# Fitting a nanobody to a DUF2993 domain

How can a binder's loops grip a surface made largely of β-strands, where greasy side chains lie among charged groups and exposed backbone? Covering the greasy parts is favorable, but each polar group stripped of water needs a new partner. That is the problem posed by this site on a DUF2993 domain-containing protein from Actinomycetes.

The target sequence: MTASTLTLEGVRYNGFALKEVDGEQVRTMHFTVDTLRIGDLVQRGGLTGDDSVRVAARPGSVSTITEGPIELYTRKLTGTLNVAGYPLVPMELSPESLLIPDLDLGFLELPKLTFTDAVVRNVELDGGKLFIPGANIAPE

The starting nanobody: QLQLVESGGGLVQAGGSMRLSCAASRNIPLALMGWHRQAPGKQRELVAKIFVDSTDYADSVKGRFTISRDNTKNTVYLQMNSLKVEDTAVYYCAAYDFSTETSYWGQGTQVTVSS

Structure prediction before any mutation:
Amino acid sequence: MTASTLTLEGVRYNGFALKEVDGEQVRTMHFTVDTLRIGDLVQRGGLTGDDSVRVAARPGSVSTITEGPIELYTRKLTGTLNVAGYPLVPMELSPESLLIPDLDLGFLELPKLTFTDAVVRNVELDGGKLFIPGANIAPE
Amino acid sequence: QLQLVESGGGLVQAGGSMRLSCAASRNIPLALMGWHRQAPGKQRELVAKIFVDSTDYADSVKGRFTISRDNTKNTVYLQMNSLKVEDTAVYYCAAYDFSTETSYWGQGTQVTVSS
């Protein structure tokens, strides 16, 4: 998943979790989030190999996933962490990163984290209700 | 991992109606859901798909079939009206999760339309 901005509201970090992907266990970072905000959402895929569907929000818009909790199991998050409203700190988070512990800190809630030019490699994203401003689903 | 379980198939007379259900094991907010069918001796074909409020249908079923989704039950429905003998097939539920780029398939349910 890519986004021009990615904002996590009410985010809690719950440590690592093992998830099965293609018969192998994959270590993930587990986040619980109240609201997810996605700038310039564009997704590609389809129900079959020959079906290519593009889902795109209106350019410059923010898509939301609300009515949490939203459960994120992520292999890797890259982007520039915003500090005081400015994109200042390049980040790469993964279970192999020295910056992210295998420790459940779910009792600590951060009200808001924003990443600019975010790329998120999710293994699982569950919960919430999606809203896409001006959604367009078309053949590519 | 996501499990899709189809139900509601069976035998129905031509001109009748039937509703298929597909229950998903969890709530996936970025899921494209749909129905495919495979008649004997034919290739599997898309029947209907739904994402959020956007729907699309094969030409052969437009006006007769309606896809809908109940997010509170994580269930997708296919309402089939004015059934024809050529609608006889195994109907498969499918899902694509845009957030993980992963596809899932149900095991299928038989629909048989008799004259």

Structures and outcomes here are computed, so every change in binding is a prediction rather than a measurement. Numbering is sequential along each chain, not by an antibody scheme. Each round applies its swaps to the reference, the best design so far.

## The three binding loops

What does p.Arg26Glu + p.Phe98Ile do to the starting nanobody? Predicted binding is far weaker. Binder Arg26 forms salt bridges with target Glu124 and Asp126, while binder Phe98 lies against target Gln43, Arg44, Gly45 and Val55. The variant cannot be placed reliably. Charge repulsion and the loss of a flat ring are both plausible causes.

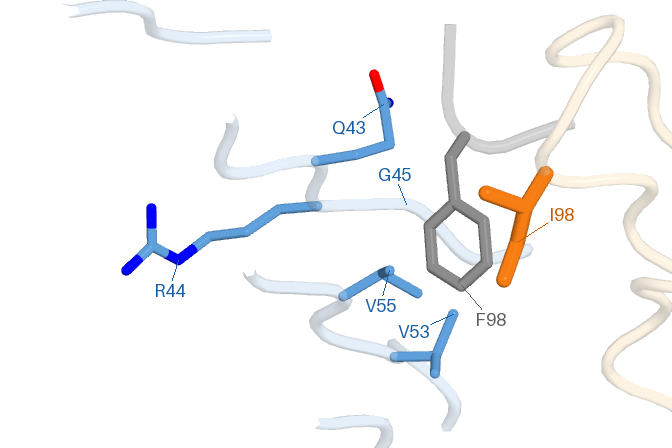
The p.Phe98Ile swap, old side chain gray and new one orange, with target Gln43, Arg44, Gly45 and Val55 in blue. Here and below, any dashes link polar atoms that lie close in one sampled model; the text follows the consensus of the predictions, so the two can differ.

How does p.Ser54Ala + p.Thr102Glu fare? It comes out behind in the prediction. Binder Ser54 touches target Ile137, whereas binder Thr102 has no steady partner. With the new pose uncertain, either the missing hydroxyl at 54 or the added charge could be responsible.

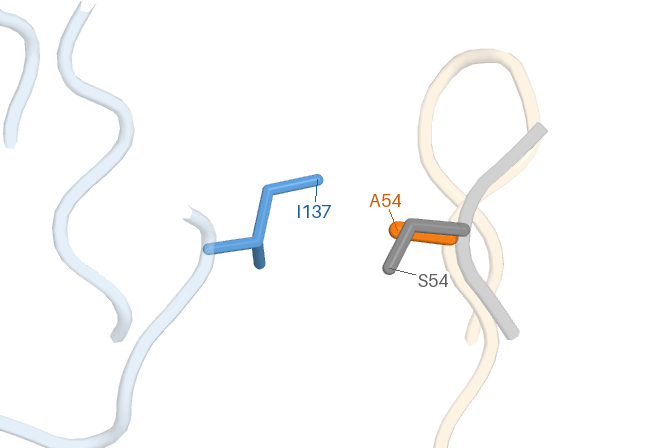
The p.Ser54Ala swap beside target Ile137.

And p.Ser54Ala alone? The modelled interaction again gets weaker, so this swap is costly even without the glutamate. No dependable pose emerges, and serine's contact with target Ile137 does not explain why.

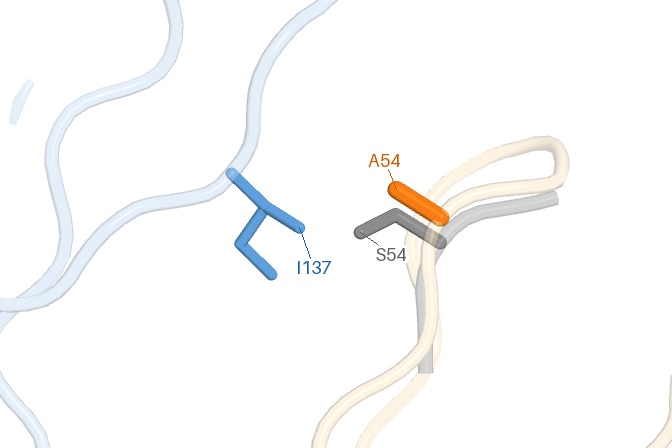
The lone p.Ser54Ala swap with target Ile137.

What follows from p.Leu30Val + p.Leu32Pro in CDR1? The modelled interface deteriorates sharply. Binder Leu30 rests on target Ile65 and Leu125, and binder Leu32 on target Gly46 and Leu47. Valine has less reach, and proline constrains the backbone, so either may explain why the variant finds no clear position.

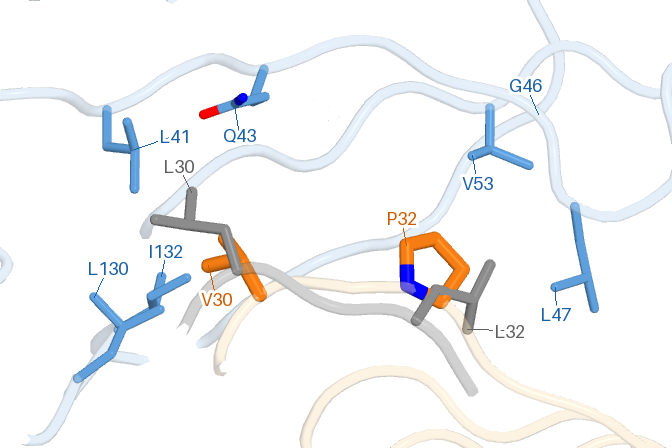
The p.Leu30Val + p.Leu32Pro swaps among target Leu41, Gly46, Leu47 and Leu130.

Where does p.Asn27His + p.Thr100Tyr land? Far behind in the prediction, leaving the starting design as the reference. Binder Asn27 hydrogen-bonds to the backbone of target Gly127 and Gly128, and binder Thr100 lies along target Asn122, Val123 and Glu124. The larger rings may crowd these close approaches, though their placement is unresolved.

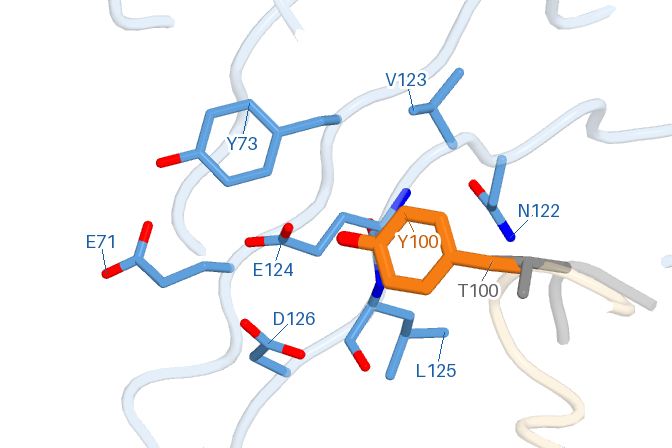
The p.Thr100Tyr swap laid onto the reference pose, near target Asn122, Val123 and Glu124.

## CDR3 and the strand around target Arg121

What happens with p.Ser99Asp + p.Glu101Tyr? The modelled interface improves, and this variant becomes the reference. Where binder Ser99 touches target Leu125, the new aspartate meets target Arg121 and Asn122 and hydrogen-bonds to the backbone of target Met1. Binder Glu101 has no steady partner, but the tyrosine leans on target Arg121. An acid and an aromatic ring both plausibly suit an arginine, although this round cannot divide the credit.

The whole pose also shifts. Binder Leu30 gains a backbone hydrogen bond to target Gln43 and contact with target Leu130, and binder Leu32 reaches target Val53. Meanwhile, binder Arg26 loses target Asp126, and binder Asn27 loses its backbone bond to target Gly127.

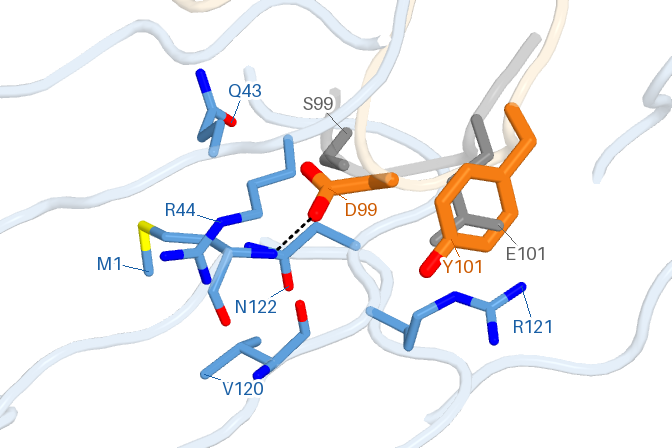
The p.Ser99Asp + p.Glu101Tyr swaps near target Met1, Arg121 and Asn122, with the old binder laid onto the new pose.

## The patch around target Ile137 and the base of CDR3

How does the new reference respond to p.Pro29Val + p.Ser54Ile? Predicted binding becomes much weaker. Binder Pro29 only grazes target Leu125 and Leu130. Binder Ser54 now sits against target Ala135, Asn136 and Ile137, hydrogen-bonding to the alanine's backbone. The variant's pose is unsettled, perhaps because isoleucine is too bulky or because proline helps shape CDR1.

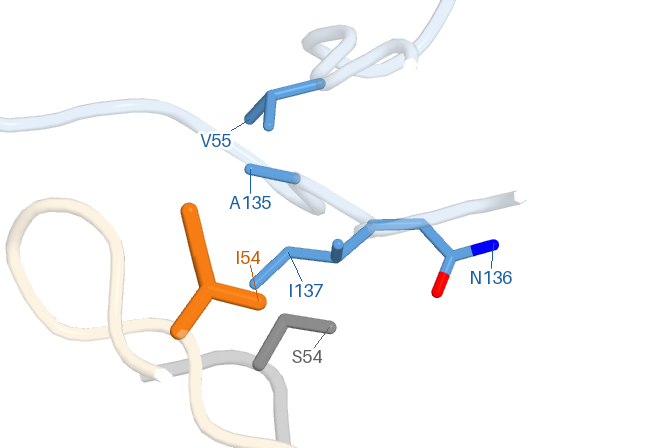
The p.Ser54Ile swap beside target Ala135, Asn136 and Ile137.

What about p.Ala94Pro + p.Asp97Asn? This variant is expected to be a far weaker binder. Binder Ala94 contacts target Leu47, and binder Asp97 just brushes target Val123. Such modest contacts hardly explain the loss of a reliable pose, so the swaps may instead disturb the shape of CDR3.

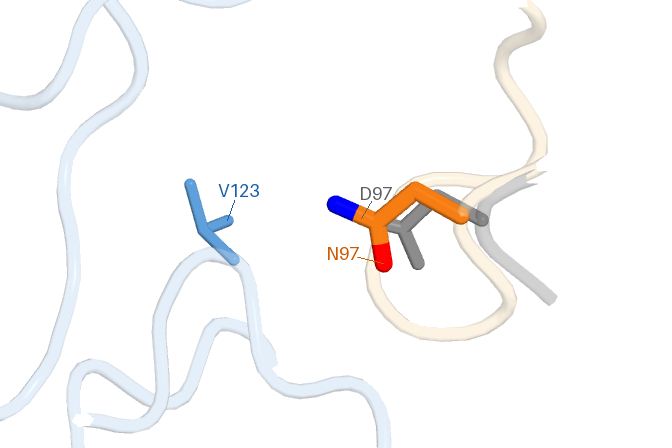
The p.Asp97Asn swap laid onto the reference pose, beside target Val123.

How does p.Phe51Leu + p.Tyr101Asp compare? The modelled interaction gets much weaker. Binder Phe51 covers a hydrophobic patch of target Val55, Ile132, Ala135 and Ile137, while binder Tyr101 rests on target Arg121. Both rings disappear together and no convincing pose remains, so neither can be singled out.

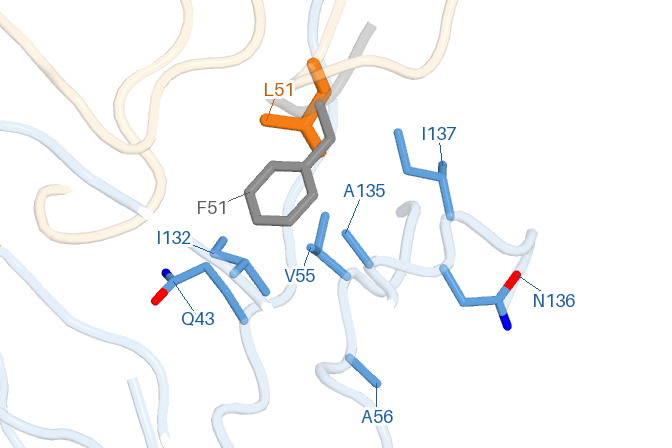
The p.Phe51Leu swap facing target Val55, Ile132, Ala135 and Ile137.

What does p.Phe51Leu do by itself? It too falls far behind in the prediction, with no trustworthy placement. Leucine is still hydrophobic, which suggests that the patch around target Val55 and Ile132 needs the breadth or flatness of the ring.

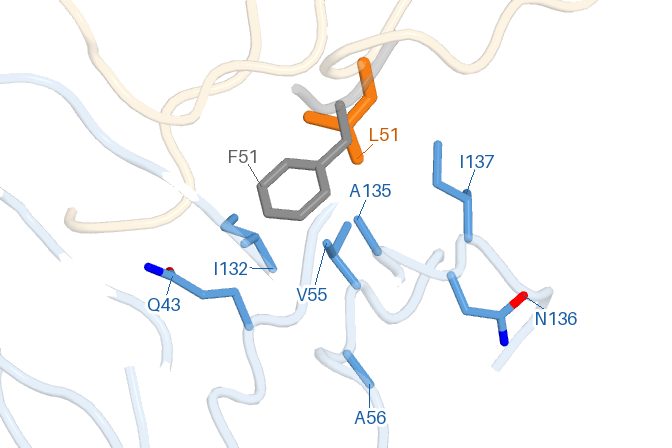
The lone p.Phe51Leu swap with target Val55, Ile132, Ala135 and Ile137.

## Around target Leu47 and Val53

What comes of p.Gly34Glu + p.Tyr96His? Predicted binding is stronger, and both swaps enter the reference. Binder position 34 has no steady target contact before or after. Binder Tyr96 touches target Gly45, Gly46 and Leu47, whereas histidine keeps only the leucine. These contacts do not explain the gain, and neither swap is tested alone.

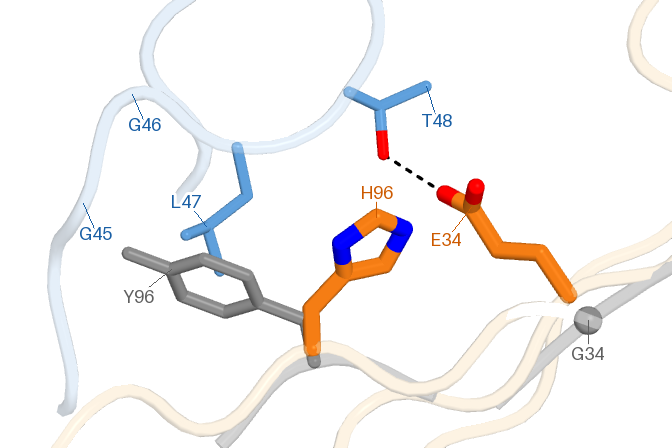
The p.Gly34Glu + p.Tyr96His swaps with target Gly45, Gly46, Leu47 and Thr48.

Which way does p.Leu32Val + p.Tyr104Thr go? The modelled interface deteriorates badly. Binder Leu32 reaches target Val53 and Ile137, while binder Tyr104 skims target Val21. Shorter, β-branched side chains may leave gaps or alter the loops, but the variant's pose is too uncertain to tell.

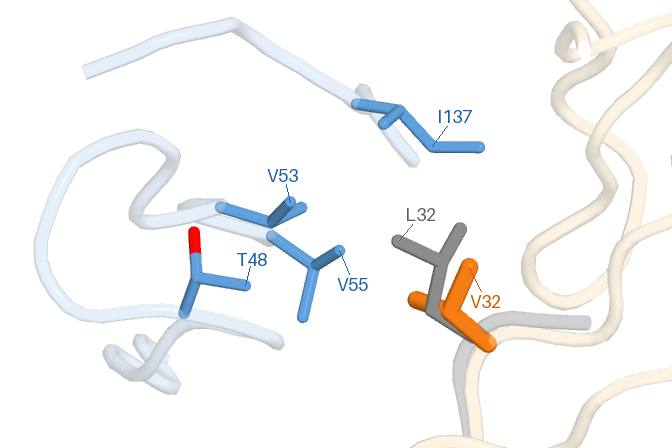
The p.Leu32Val swap near target Thr48, Val53, Val55 and Ile137.

## Where CDR2 and CDR3 meet target backbone

What does p.Ser54Ala do in the present reference? It comes out ahead in the prediction and is carried forward. Alanine gives up the hydrogen bond to the backbone of target Ala135 but stays against target Ala135, Asn136 and Ile137. In the shifted pose, that bond may not repay the cost of taking water from the hydroxyl. The same swap hurts the starting design, so its effect appears to depend on its surroundings.

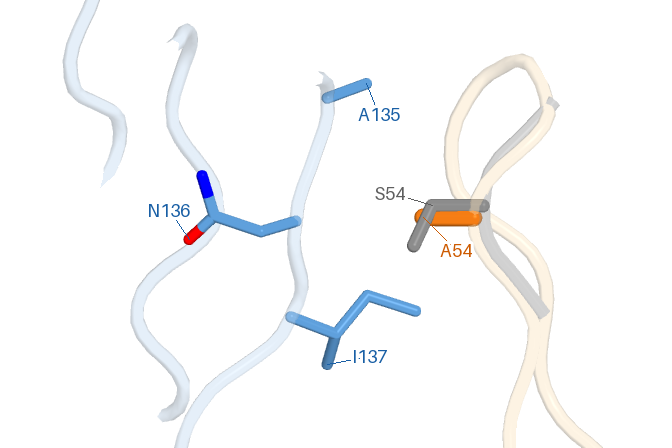
The p.Ser54Ala swap against target Ala135, Asn136 and Ile137.

What if p.Asp99Ser restores the original serine? Predicted binding is far weaker. In the reference, binder Asp99 forms a salt bridge with target Arg121 and hydrogen bonds to the backbone of target Met1 and Asn122. Serine yields no secure pose, which suggests that aspartate's charge and reach anchor this region.

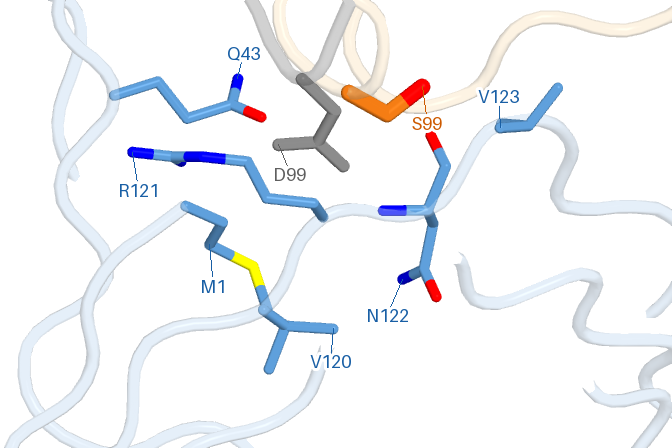
The p.Asp99Ser swap laid onto the reference pose, near target Met1, Arg121 and Asn122.

How does p.Glu34Asp + p.Phe98Tyr turn out? The modelled interaction gets much weaker, and the reference stands. Binder Glu34 has no steady target partner, while binder Phe98 lies on target Gln43, Arg44, Gly45 and Val55. The new contacts cannot be assigned. Tyrosine's hydroxyl may fit poorly there, but the shorter acid could also disturb the nanobody itself.

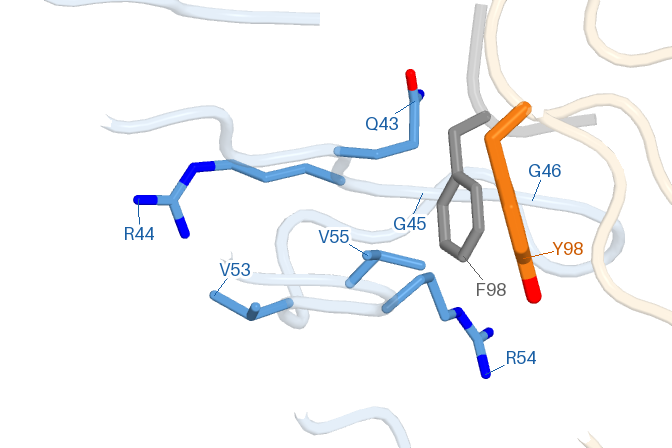
The p.Phe98Tyr swap against target Gln43, Arg44, Gly45 and Val55.

## The whole interface

The best design carries p.Gly34Glu + p.Ser54Ala + p.Tyr96His + p.Ser99Asp + p.Glu101Tyr. It is expected to be a far stronger binder than the start, and its interface is modelled with confidence.

Its sequence: QLQLVESGGGLVQAGGSMRLSCAASRNIPLALMEWHRQAPGKQRELVAKIFVDATDYADSVKGRFTISRDNTKNTVYLQMNSLKVEDTAVYYCAAHDFDTYTSYWGQGTQVTVSS

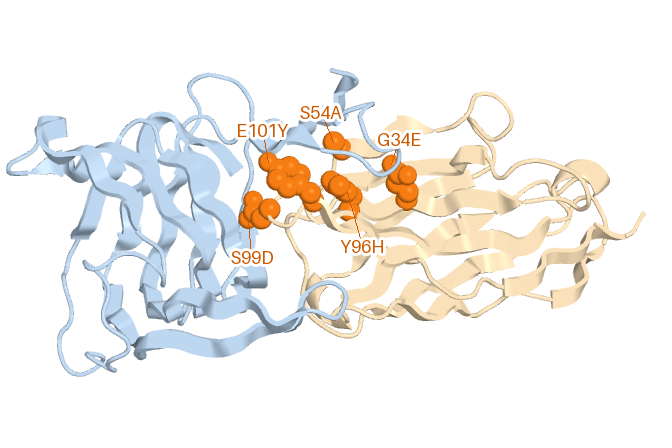
The final complex, with the target pale blue, the binder pale orange and side chains that differ from the start as orange spheres.

The predictions favor phenylalanine at binder position 51, over target Val55, Ile132 and Ile137, and aspartate at binder position 99, beside target Arg121. In this pose they also favor a small alanine at binder position 54. Single swaps support all three choices.

Paired swaps give less direct support for binder Phe98 over target Gln43 to Gly45, binder Tyr101 stacked against and hydrogen-bonded to target Arg121, and binder Arg26 paired with target Glu124. Binder Glu34 and His96 are favored together, for no evident reason.

The predictions disfavor trading the ring at binder position 51 for leucine, or the acid at 99 for serine. More tentatively, they argue against giving the binder an acid at 26, shorter side chains at 30 and 32, bulk at 54 or 100, or prolines at the loop bases.